# Fitting a minibinder to a mycobacterial carbon monoxide dehydrogenase

The surface in question is made of a helix and its neighbouring strands and loops. It belongs to a carbon monoxide dehydrogenase from Mycobacteriaceae, of which this sequence may be a single domain.

Target: MPTVEHSAEFSVPADVCFAYIDSADNVPKFVFGAKAFDYLVPTAPRLGAKFLLRMQLGPIKFTLNGHVSEYADGQIIALSLDDGLITGTVVWGVTPVDAERCSTSAEIRYQVGGGLAGRALSKVIDSILEPGIKYTESKLREQVTAHYRALATD

Starting binder, 93 residues: NELVDEGLEEFAENFGFDPEEFDDFFDDFFEEHFEDLNEEEREAIRDIKEFFLGFLEEESEDLRNDPFYRELFIEIFRNLIEEFIELYKERRR

Modelled complex:
Amino acid sequence: MPTVEHSAEFSVPADVCFAYIDSADNVPKFVFGAKAFDYLVPTAPRLGAKFLLRMQLGPIKFTLNGHVSEYADGQIIALSLDDGLITGTVVWGVTPVDAERCSTSAEIRYQVGGGLAGRALSKVIDSILEPGIKYTESKLREQVTAHYRALATD
Amino acid sequence: NELVDEGLEEFAENFGFDPEEFDDFFDDFFEEHFEDLNEEEREAIRDIKEFFLGFLEEESEDLRNDPFYRELFIEIFRNLIEEFIELYKERRR
């Protein structure tokens, strides 16, 4: 099962960074290929919450469905991709470095559907994921840093 | 691979991610550097080309305006072409 891991330090407090990642409306702003992230029942508790994630990777459009499999507010949100073209897990973690800095981590473990189409698509996905997570880090850094600066001004 | 890197740099600098220019560049690149392609190889090349044409058509605004997105496109292109080169070489050992 392919695995992609990435970590980075940001100059924002951990709780600010985690809250940004944990907001469904923000997901399309920084996650490569994400077009919409919607919880099926927005008022449900986060752990176990089911979601739909609409993806587009160039010409390839698909929807992933899953649920939040692990959740610790301010620390970890893990997503299980339960059915569809891609299955697996995405784990986002945020750890304080100090009061104004945090360390972020992302781990993606995935499997692409079987058959001939799955084999060809798997090679494309393998080629996309590492560059895609680097892009995601860059966008997240930009977005969350600007967000924190706006809060600090108030 | 030197040839892939040089082709990618030339494409990135000269063509502004225009789909029609990419179509011509891609065909010229493969005609220039690969001989005696079988049907499976031709199909793989076609699939790679169609993927990137779709990328250019659906994501053209981001490619024009976001240098991180351009870098991502180039990296993905390099990865797929290098995989094709490995396939091509493997069959000619």

Every structure and binding effect here is calculated, not measured. Each variant is compared with the working design, the best so far. Swapped residues are the binder's, and the partners they touch are the target's.

## Variant 1

Q: The starting binder has no reliable modelled placement, so its contacts are unknown. What follows from P19L + F26I + E75D, the first two in helix 2 and the last in helix 4?

A: Predicted affinity is higher, and this becomes the working design. Asp75 rests on Pro131 and forms a salt bridge with Lys134, while Leu19 and Ile26 make no lasting contact. The short acid may help anchor helix 4, though the other swaps could act through the fold.

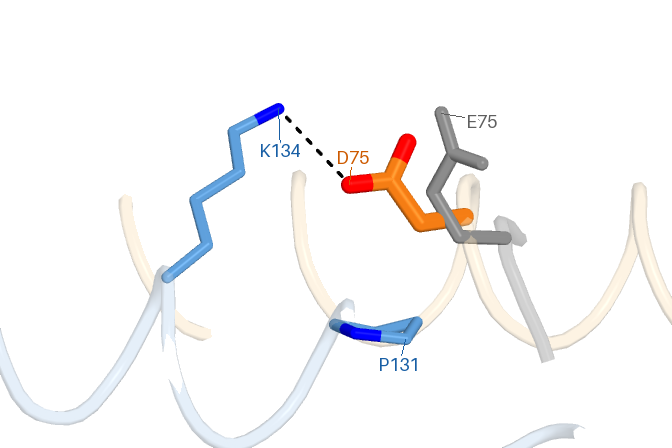
E75D beside target Pro131 and Lys134, with the old side chain gray, the new one orange and target residues blue. Dashes in these pictures mark polar contacts in a single prediction; only those that persist from model to model count as bonds in the text.

## Variant 2

Q: Phe51 in helix 3 touches Pro59, Val124 and Ile128, and Phe68 in helix 4 touches Tyr135, Ser138 and Glu142. The binder's Glu59 has no regular partner. How does F51Y + E59I + F68Y fare?

A: Predicted affinity is far lower, and the binder loses its defined placement. Both interface rings gain a hydroxyl, which can be costly to bury, but no swap is isolated.

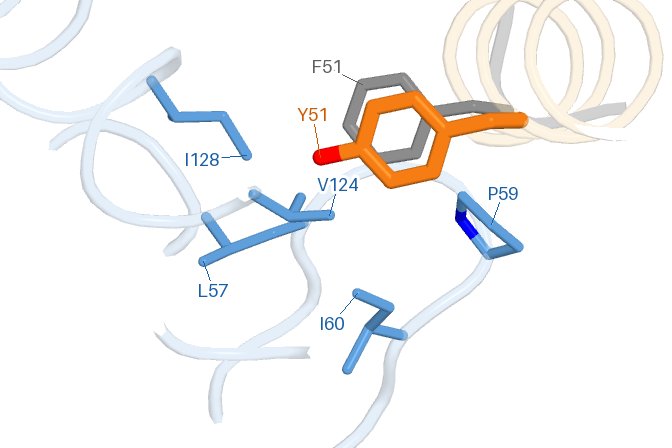
F51Y overlaid on the earlier pose, near target Pro59, Val124 and Ile128.

## Variant 3

Q: Phe51 lies on its nonpolar patch, Phe55 in helix 3 meets Phe32, Leu57 and Gly58, and Ile76 in helix 4 meets Ile128 and Pro131. What does F51I + F55Q + I76Y do?

A: The variant has far lower predicted affinity and no dependable position. Losing two rings while enlarging residue 76 probably spoils the nonpolar fit.

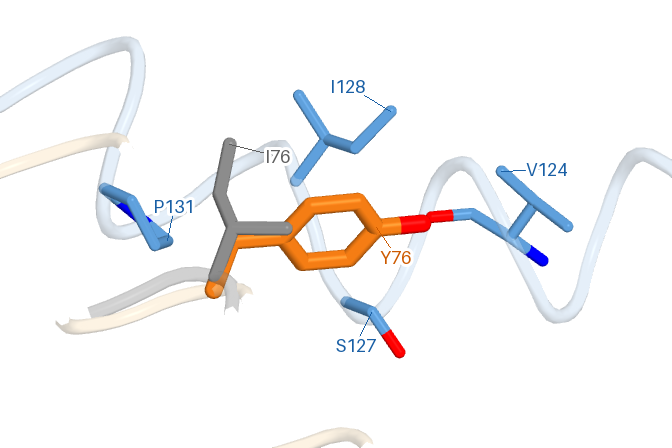
I76Y overlaid on the earlier pose, near target Ile128 and Pro131.

## Variant 4

Q: F51L + F55P + L80I replaces the same two rings, along with Leu80, which touches Ser127 from helix 4. What happens?

A: Again predicted affinity is far lower, with no settled complex. Proline lacks the backbone NH a helix needs, so it may distort helix 3, though the other swaps could contribute.

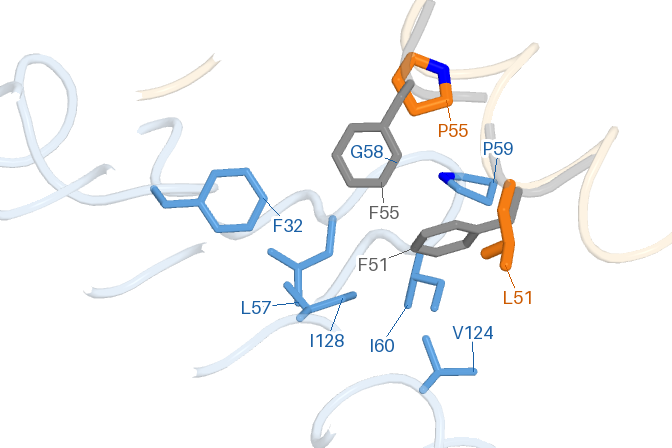
F55P and F51L overlaid on the earlier pose, near target Phe32, Pro59 and Val124.

## Variant 5

Q: What does F51Y do alone, where Phe51 touches Pro59, Val124 and Ile128?

A: One added hydroxyl leaves predicted affinity far lower and the placement uncertain. In this background the polar group may be poorly accommodated, but there are no new contacts to confirm that.

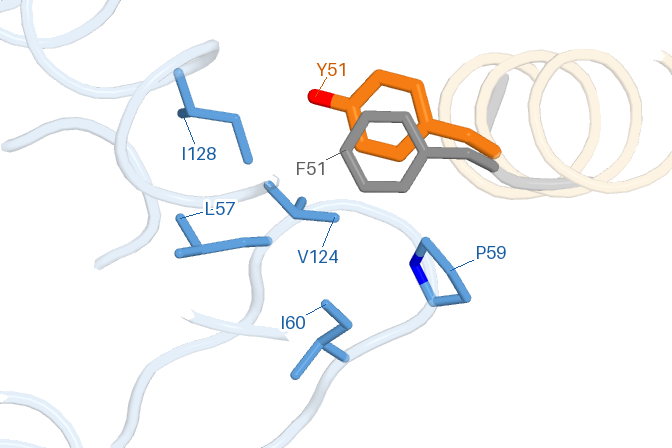
F51Y overlaid on the earlier pose, near target Leu57, Pro59 and Ile60.

## Variant 6

Q: Asp66, in a loop, pairs with Lys139. Asn79 in helix 4 hydrogen-bonds to the Ser127 backbone, and Glu59 is unpartnered. How does E59K + D66K + N79H compare?

A: Its predicted affinity is far lower, and no clear binding mode emerges. Two acids turn positive near a lysine-rich surface, suggesting repulsion, and histidine may not reproduce asparagine's hydrogen bond.

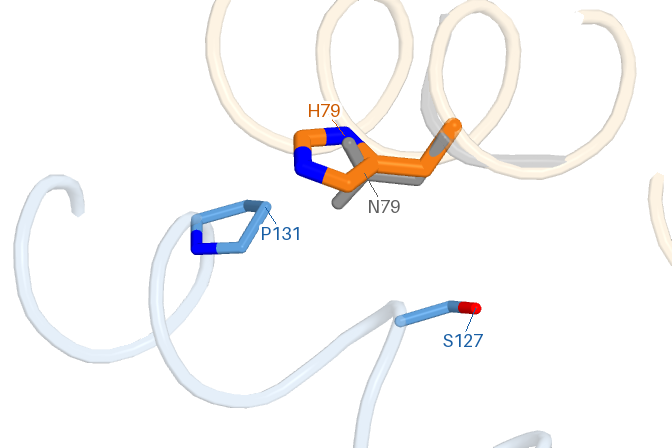
N79H overlaid on the earlier pose, near target Ser127 and Pro131.

## Variant 7

Q: Phe51 touches Pro59, Val124 and Ile128, Phe68 touches Tyr135, Ser138 and Glu142, and neighbouring Tyr69 touches Tyr135. What comes of F51Y + F68D + Y69M?

A: Predicted affinity is higher, and all three swaps are kept. Tyr51 adds Ile60 to the old partners, Met69 holds on to Tyr135, and the binder's Leu80 reaches Val124. Asp68 leans on Tyr135, hydrogen-bonds to Ser138 and pairs with Lys139, despite the like charge of nearby Glu142.

Since F51Y alone is unfavorable, its effect evidently depends on the other swaps. Replacing two bulky rings may let the binder settle in a way that accommodates tyrosine.

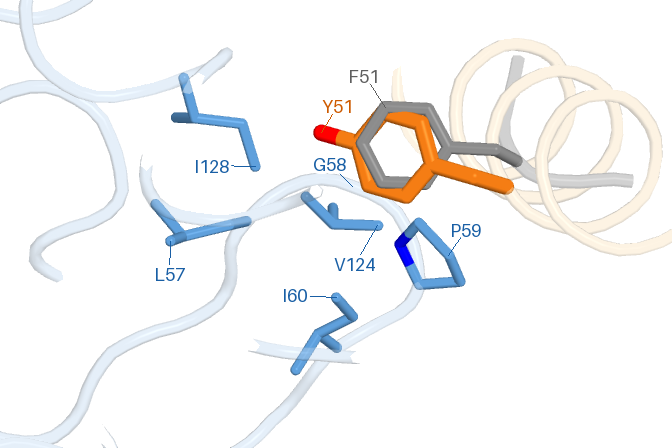
F51Y among target Pro59, Ile60, Val124 and Ile128.

## Variant 8

Q: Gly54 in helix 3 grazes Gly58 and Pro59, Phe55 contacts Phe32 and Gly58, and Ile76 contacts Ile128 and Pro131. What is the effect of G54I + F55M + I76Y?

A: Far lower predicted affinity comes with an unresolved placement. Added bulk at 54 or 76 may push the surfaces apart. As in variant 3, however, I76Y accompanies the loss of Phe55, so their effects cannot be separated.

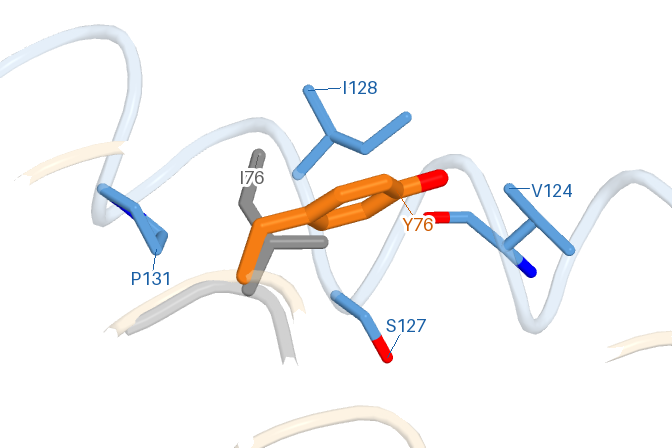
I76Y overlaid on the earlier pose, near target Val124, Ile128 and Pro131.

## Variant 9

Q: Asp24, Ile45 and Ile74, in helices 2, 3 and 4, have no lasting target contact. What does D24R + I45L + I74K change?

A: Predicted affinity is essentially unchanged, so the working design stays. The new side chains also stay clear of the target, which probably explains the tolerance, although the binder's Leu80 slips off Val124.

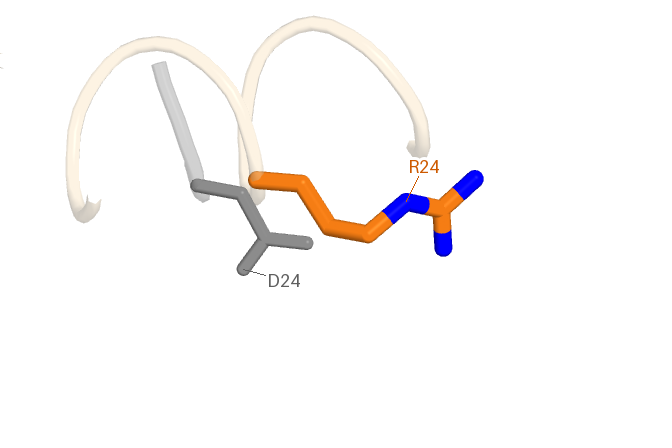
D24R, with no target residue close enough to draw.

## Variant 10

Q: In helix 4, Leu72 touches Phe32, Pro131 and Tyr135, and Glu83 only brushes Ser127. Glu35, in a binder loop, has no partner. How does E35S + L72A + E83K fare?

A: Predicted affinity is far higher, making this the working design. Ala72 keeps Phe32 and Tyr135, Ser35 stays unengaged, and Lys83 hydrogen-bonds to the Lys123 backbone and pairs with Asp126.

Elsewhere, the binder's Asp47, Glu58 and Asp66 gain bonds to target Lys123, Lys61 and Tyr135, respectively, while Phe55 leaves target Phe32 and Glu58 leaves target Gln56. A smaller residue 72 may allow closer seating while lysine secures the helix, but neither swap is tested alone.

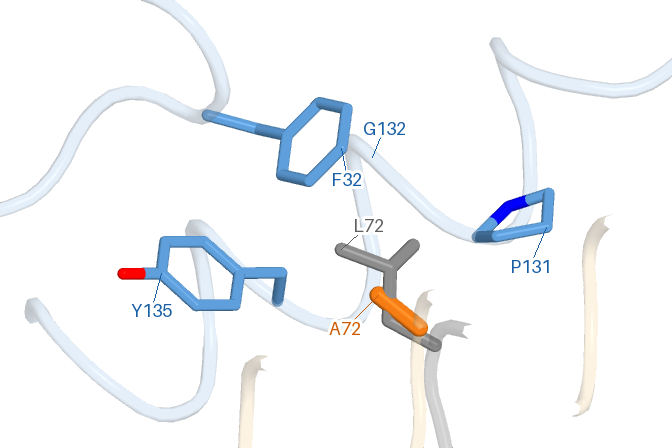
L72A beside target Phe32, Pro131 and Tyr135.

## Variant 11

Q: In helix 3, Glu58 touches Pro59 and pairs with Lys61, while Glu59 bonds to Lys35 and Gln56. Asp75 lies on Pro131 and pairs with Lys134. What about E58I + E59S + D75W?

A: The result is far lower predicted affinity and no consistent placement. None of the replacements can form a salt bridge, a likely cause, and tryptophan may also crowd the target helix.

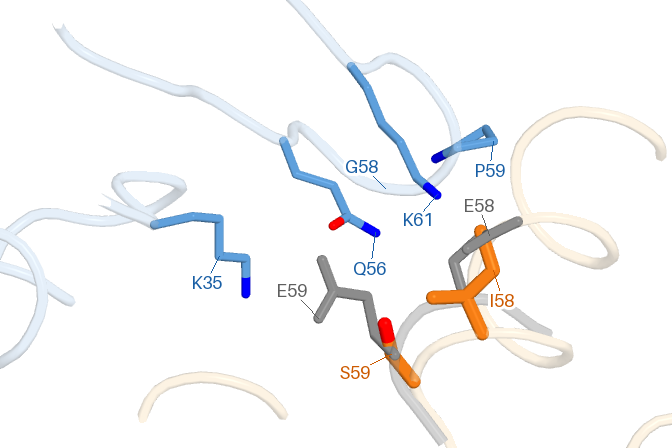
E58I and E59S overlaid on the earlier pose, near target Lys35, Gln56 and Lys61.

## Variant 12

Q: Met69 and Ala72 both touch Phe32 and Tyr135, and Asp75 pairs with Lys134. Where does M69E + A72P + D75F lead?

A: Predicted affinity ends up far lower, and the model cannot position the binder reliably. Each swap is a plausible cause: a charge against aromatic rings, a proline within helix 4, and an acid removed from its lysine.

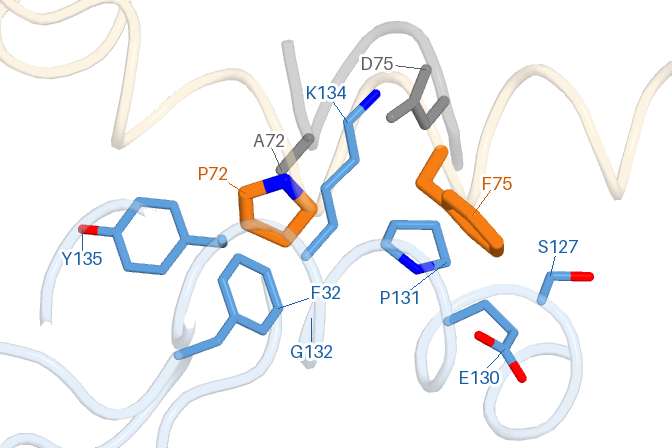
D75F and A72P overlaid on the earlier pose, near target Pro131, Lys134 and Tyr135.

## Variant 13

Q: Lys83 bonds to the Lys123 backbone and to Asp126. What does K83I do alone?

A: Predicted affinity is lower. The binder adopts a different pose, with Ile83 against Lys123 and Val124. Nonpolar contact apparently cannot make up for lysine's polar bonds.

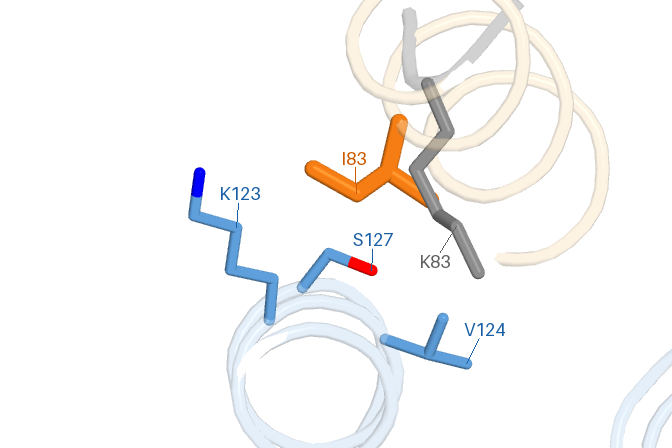
K83I near target Lys123, Val124 and Ser127, with the old binder overlaid on the new pose.

## Variant 14

Q: Glu21 in helix 2 makes no sustained contact with the target. What is the effect of E21V?

A: Predicted affinity is higher, and the swap joins the working design. Val21 has no target partner either, so the contacts do not explain the gain.

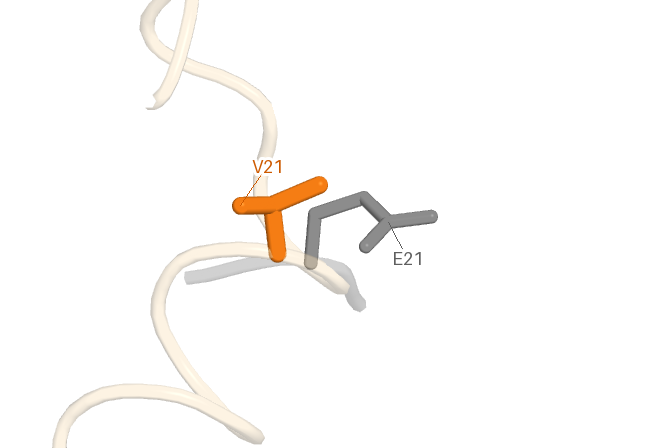
E21V, with no target residue close enough to draw.

## Variant 15

Q: Glu59 pairs with Lys35, whereas Phe29 in helix 2 and Glu43 in helix 3 lack partners. How does F29L + E43Q + E59N compare?

A: This variant's predicted affinity is far lower. None of the new residues engages the target. The binder's Glu58 shifts from Pro59 to Lys35 and Gln56, and Phe55 regains Phe32, but Tyr51 loses Ile60 and a hydrogen bond to the Leu57 backbone. Losing the acid at 59 may let helix 3 slide, and F29L could disturb the fold.

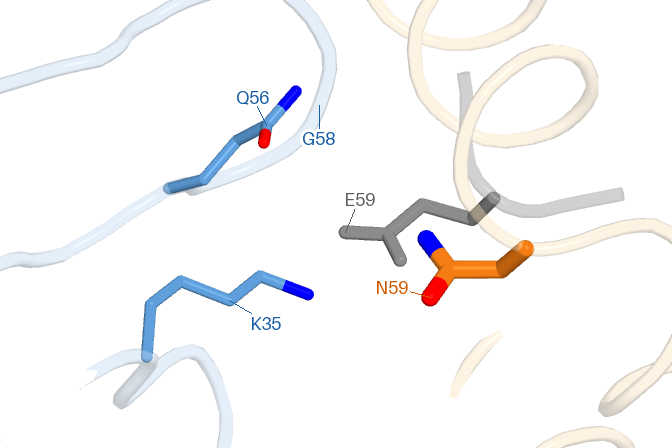
E59N near target Lys35, Gln56 and Gly58.

## Variant 16

Q: Phe84 in helix 4 and the terminal Arg93 have no regular partners, while Glu59 pairs with Lys35. What follows from E59N + F84L + R93Q?

A: Predicted affinity is lower. Asn59 only skims Lys35, the other new residues stay unengaged, and Tyr51 loses the same contacts as in variant 15. The shared E59N is the likely culprit, though the different sizes of the drops suggest its companions matter too.

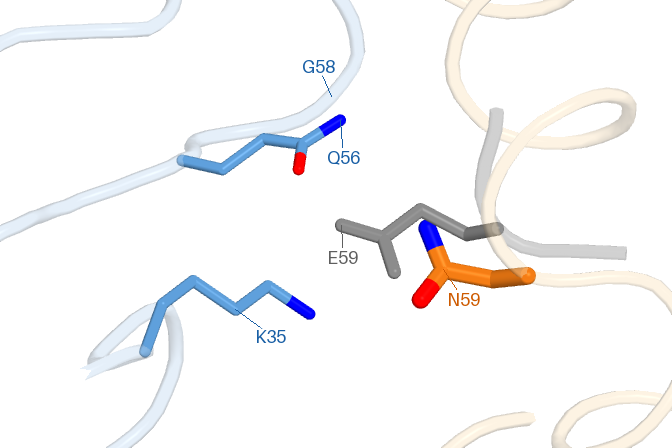
E59N near target Lys35 and Gln56.

## Variant 17

Q: Ile76 touches Phe32, Ile128 and Pro131. What happens when I76V shortens it by one carbon?

A: The swap gives lower predicted affinity. Val76 keeps Ile128 and Pro131 but misses Phe32, and the binder's Tyr51 again loses Leu57 and Ile60. Bonds gained from Glu59 to target Gln56 and from Lys83 to target Asp126 do not compensate. Isoleucine's reach probably helps seat both helices.

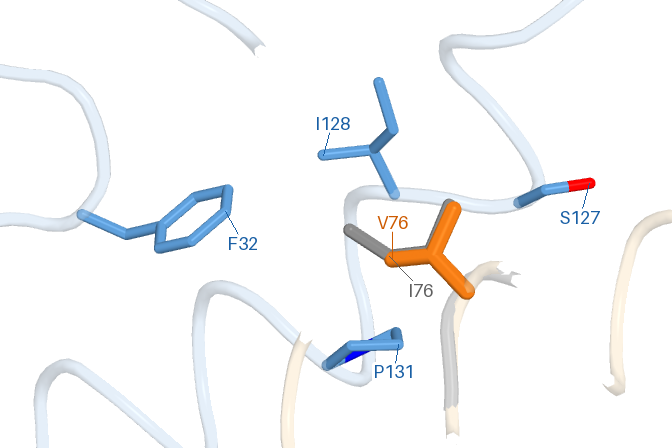
I76V among target Phe32, Ile128 and Pro131.

## Variant 18

Q: Asp62 in helix 3 pairs with Lys35, while Gly7 in helix 1 and Arg92 in helix 4 lack partners. What does G7A + D62E + R92L do?

A: Predicted affinity stays about level, and the swaps are not kept. Glu62 preserves the salt bridge, probably because a flexible lysine can meet either acid. Ala7 and Leu92 make no lasting contact.

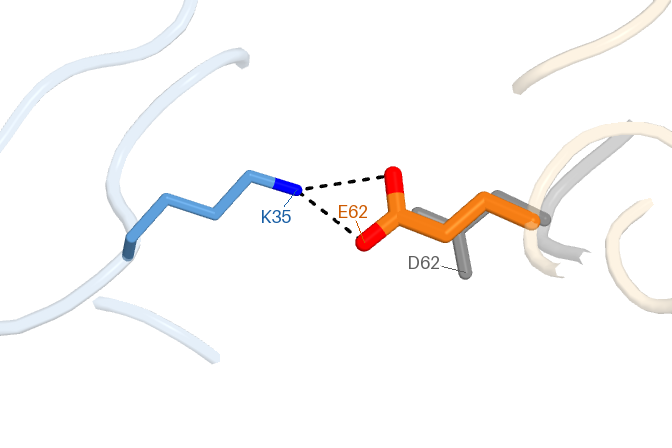
D62E beside target Lys35.

## What this target wants from a binder

The best design is variant 14, carrying P19L + E21V + F26I + E35S + F51Y + F68D + Y69M + L72A + E75D + E83K. Its modelled interface is well defined, and its predicted affinity is far higher than at the start.

Final binder: NELVDEGLEEFAENFGFDLEVFDDFIDDFFEEHFSDLNEEEREAIRDIKEYFLGFLEEESEDLRNDPDMREAFIDIFRNLIEKFIELYKERRR

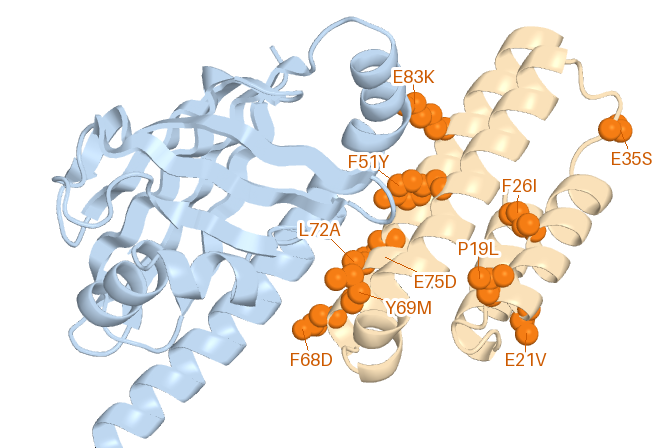
The final complex, with the target pale blue, the binder pale orange and side chains that differ from the start as orange spheres.

The predictions favor a closely fitted nonpolar centre on binder helices 3 and 4. Ile76 spans target Phe32, Ile128 and Pro131, supported by the binder's Met69, small Ala72 and Leu80. Tyr51 and Phe55 cover the target's Leu57 to Ile60 stretch, although tyrosine is favored only alongside Asp68 and Met69.

Around this centre, they favor acids facing target lysines: Asp47 at Lys123, Glu58 at Lys61, Glu59 and either acid at 62 near Lys35, Asp66 and Asp68 at Lys139, and Glu71 and Asp75 at Lys134. The binder's polar Asn79 and Lys83 bond to the target backbone at Ser127 and Lys123.

The predictions argue against shortening Ile76 or making Lys83 nonpolar. Less certainly, because these swaps come in groups, they disfavor removing or reversing the interface acids, replacing Phe55, adding bulk at 54 or 76, and putting proline into either contact helix.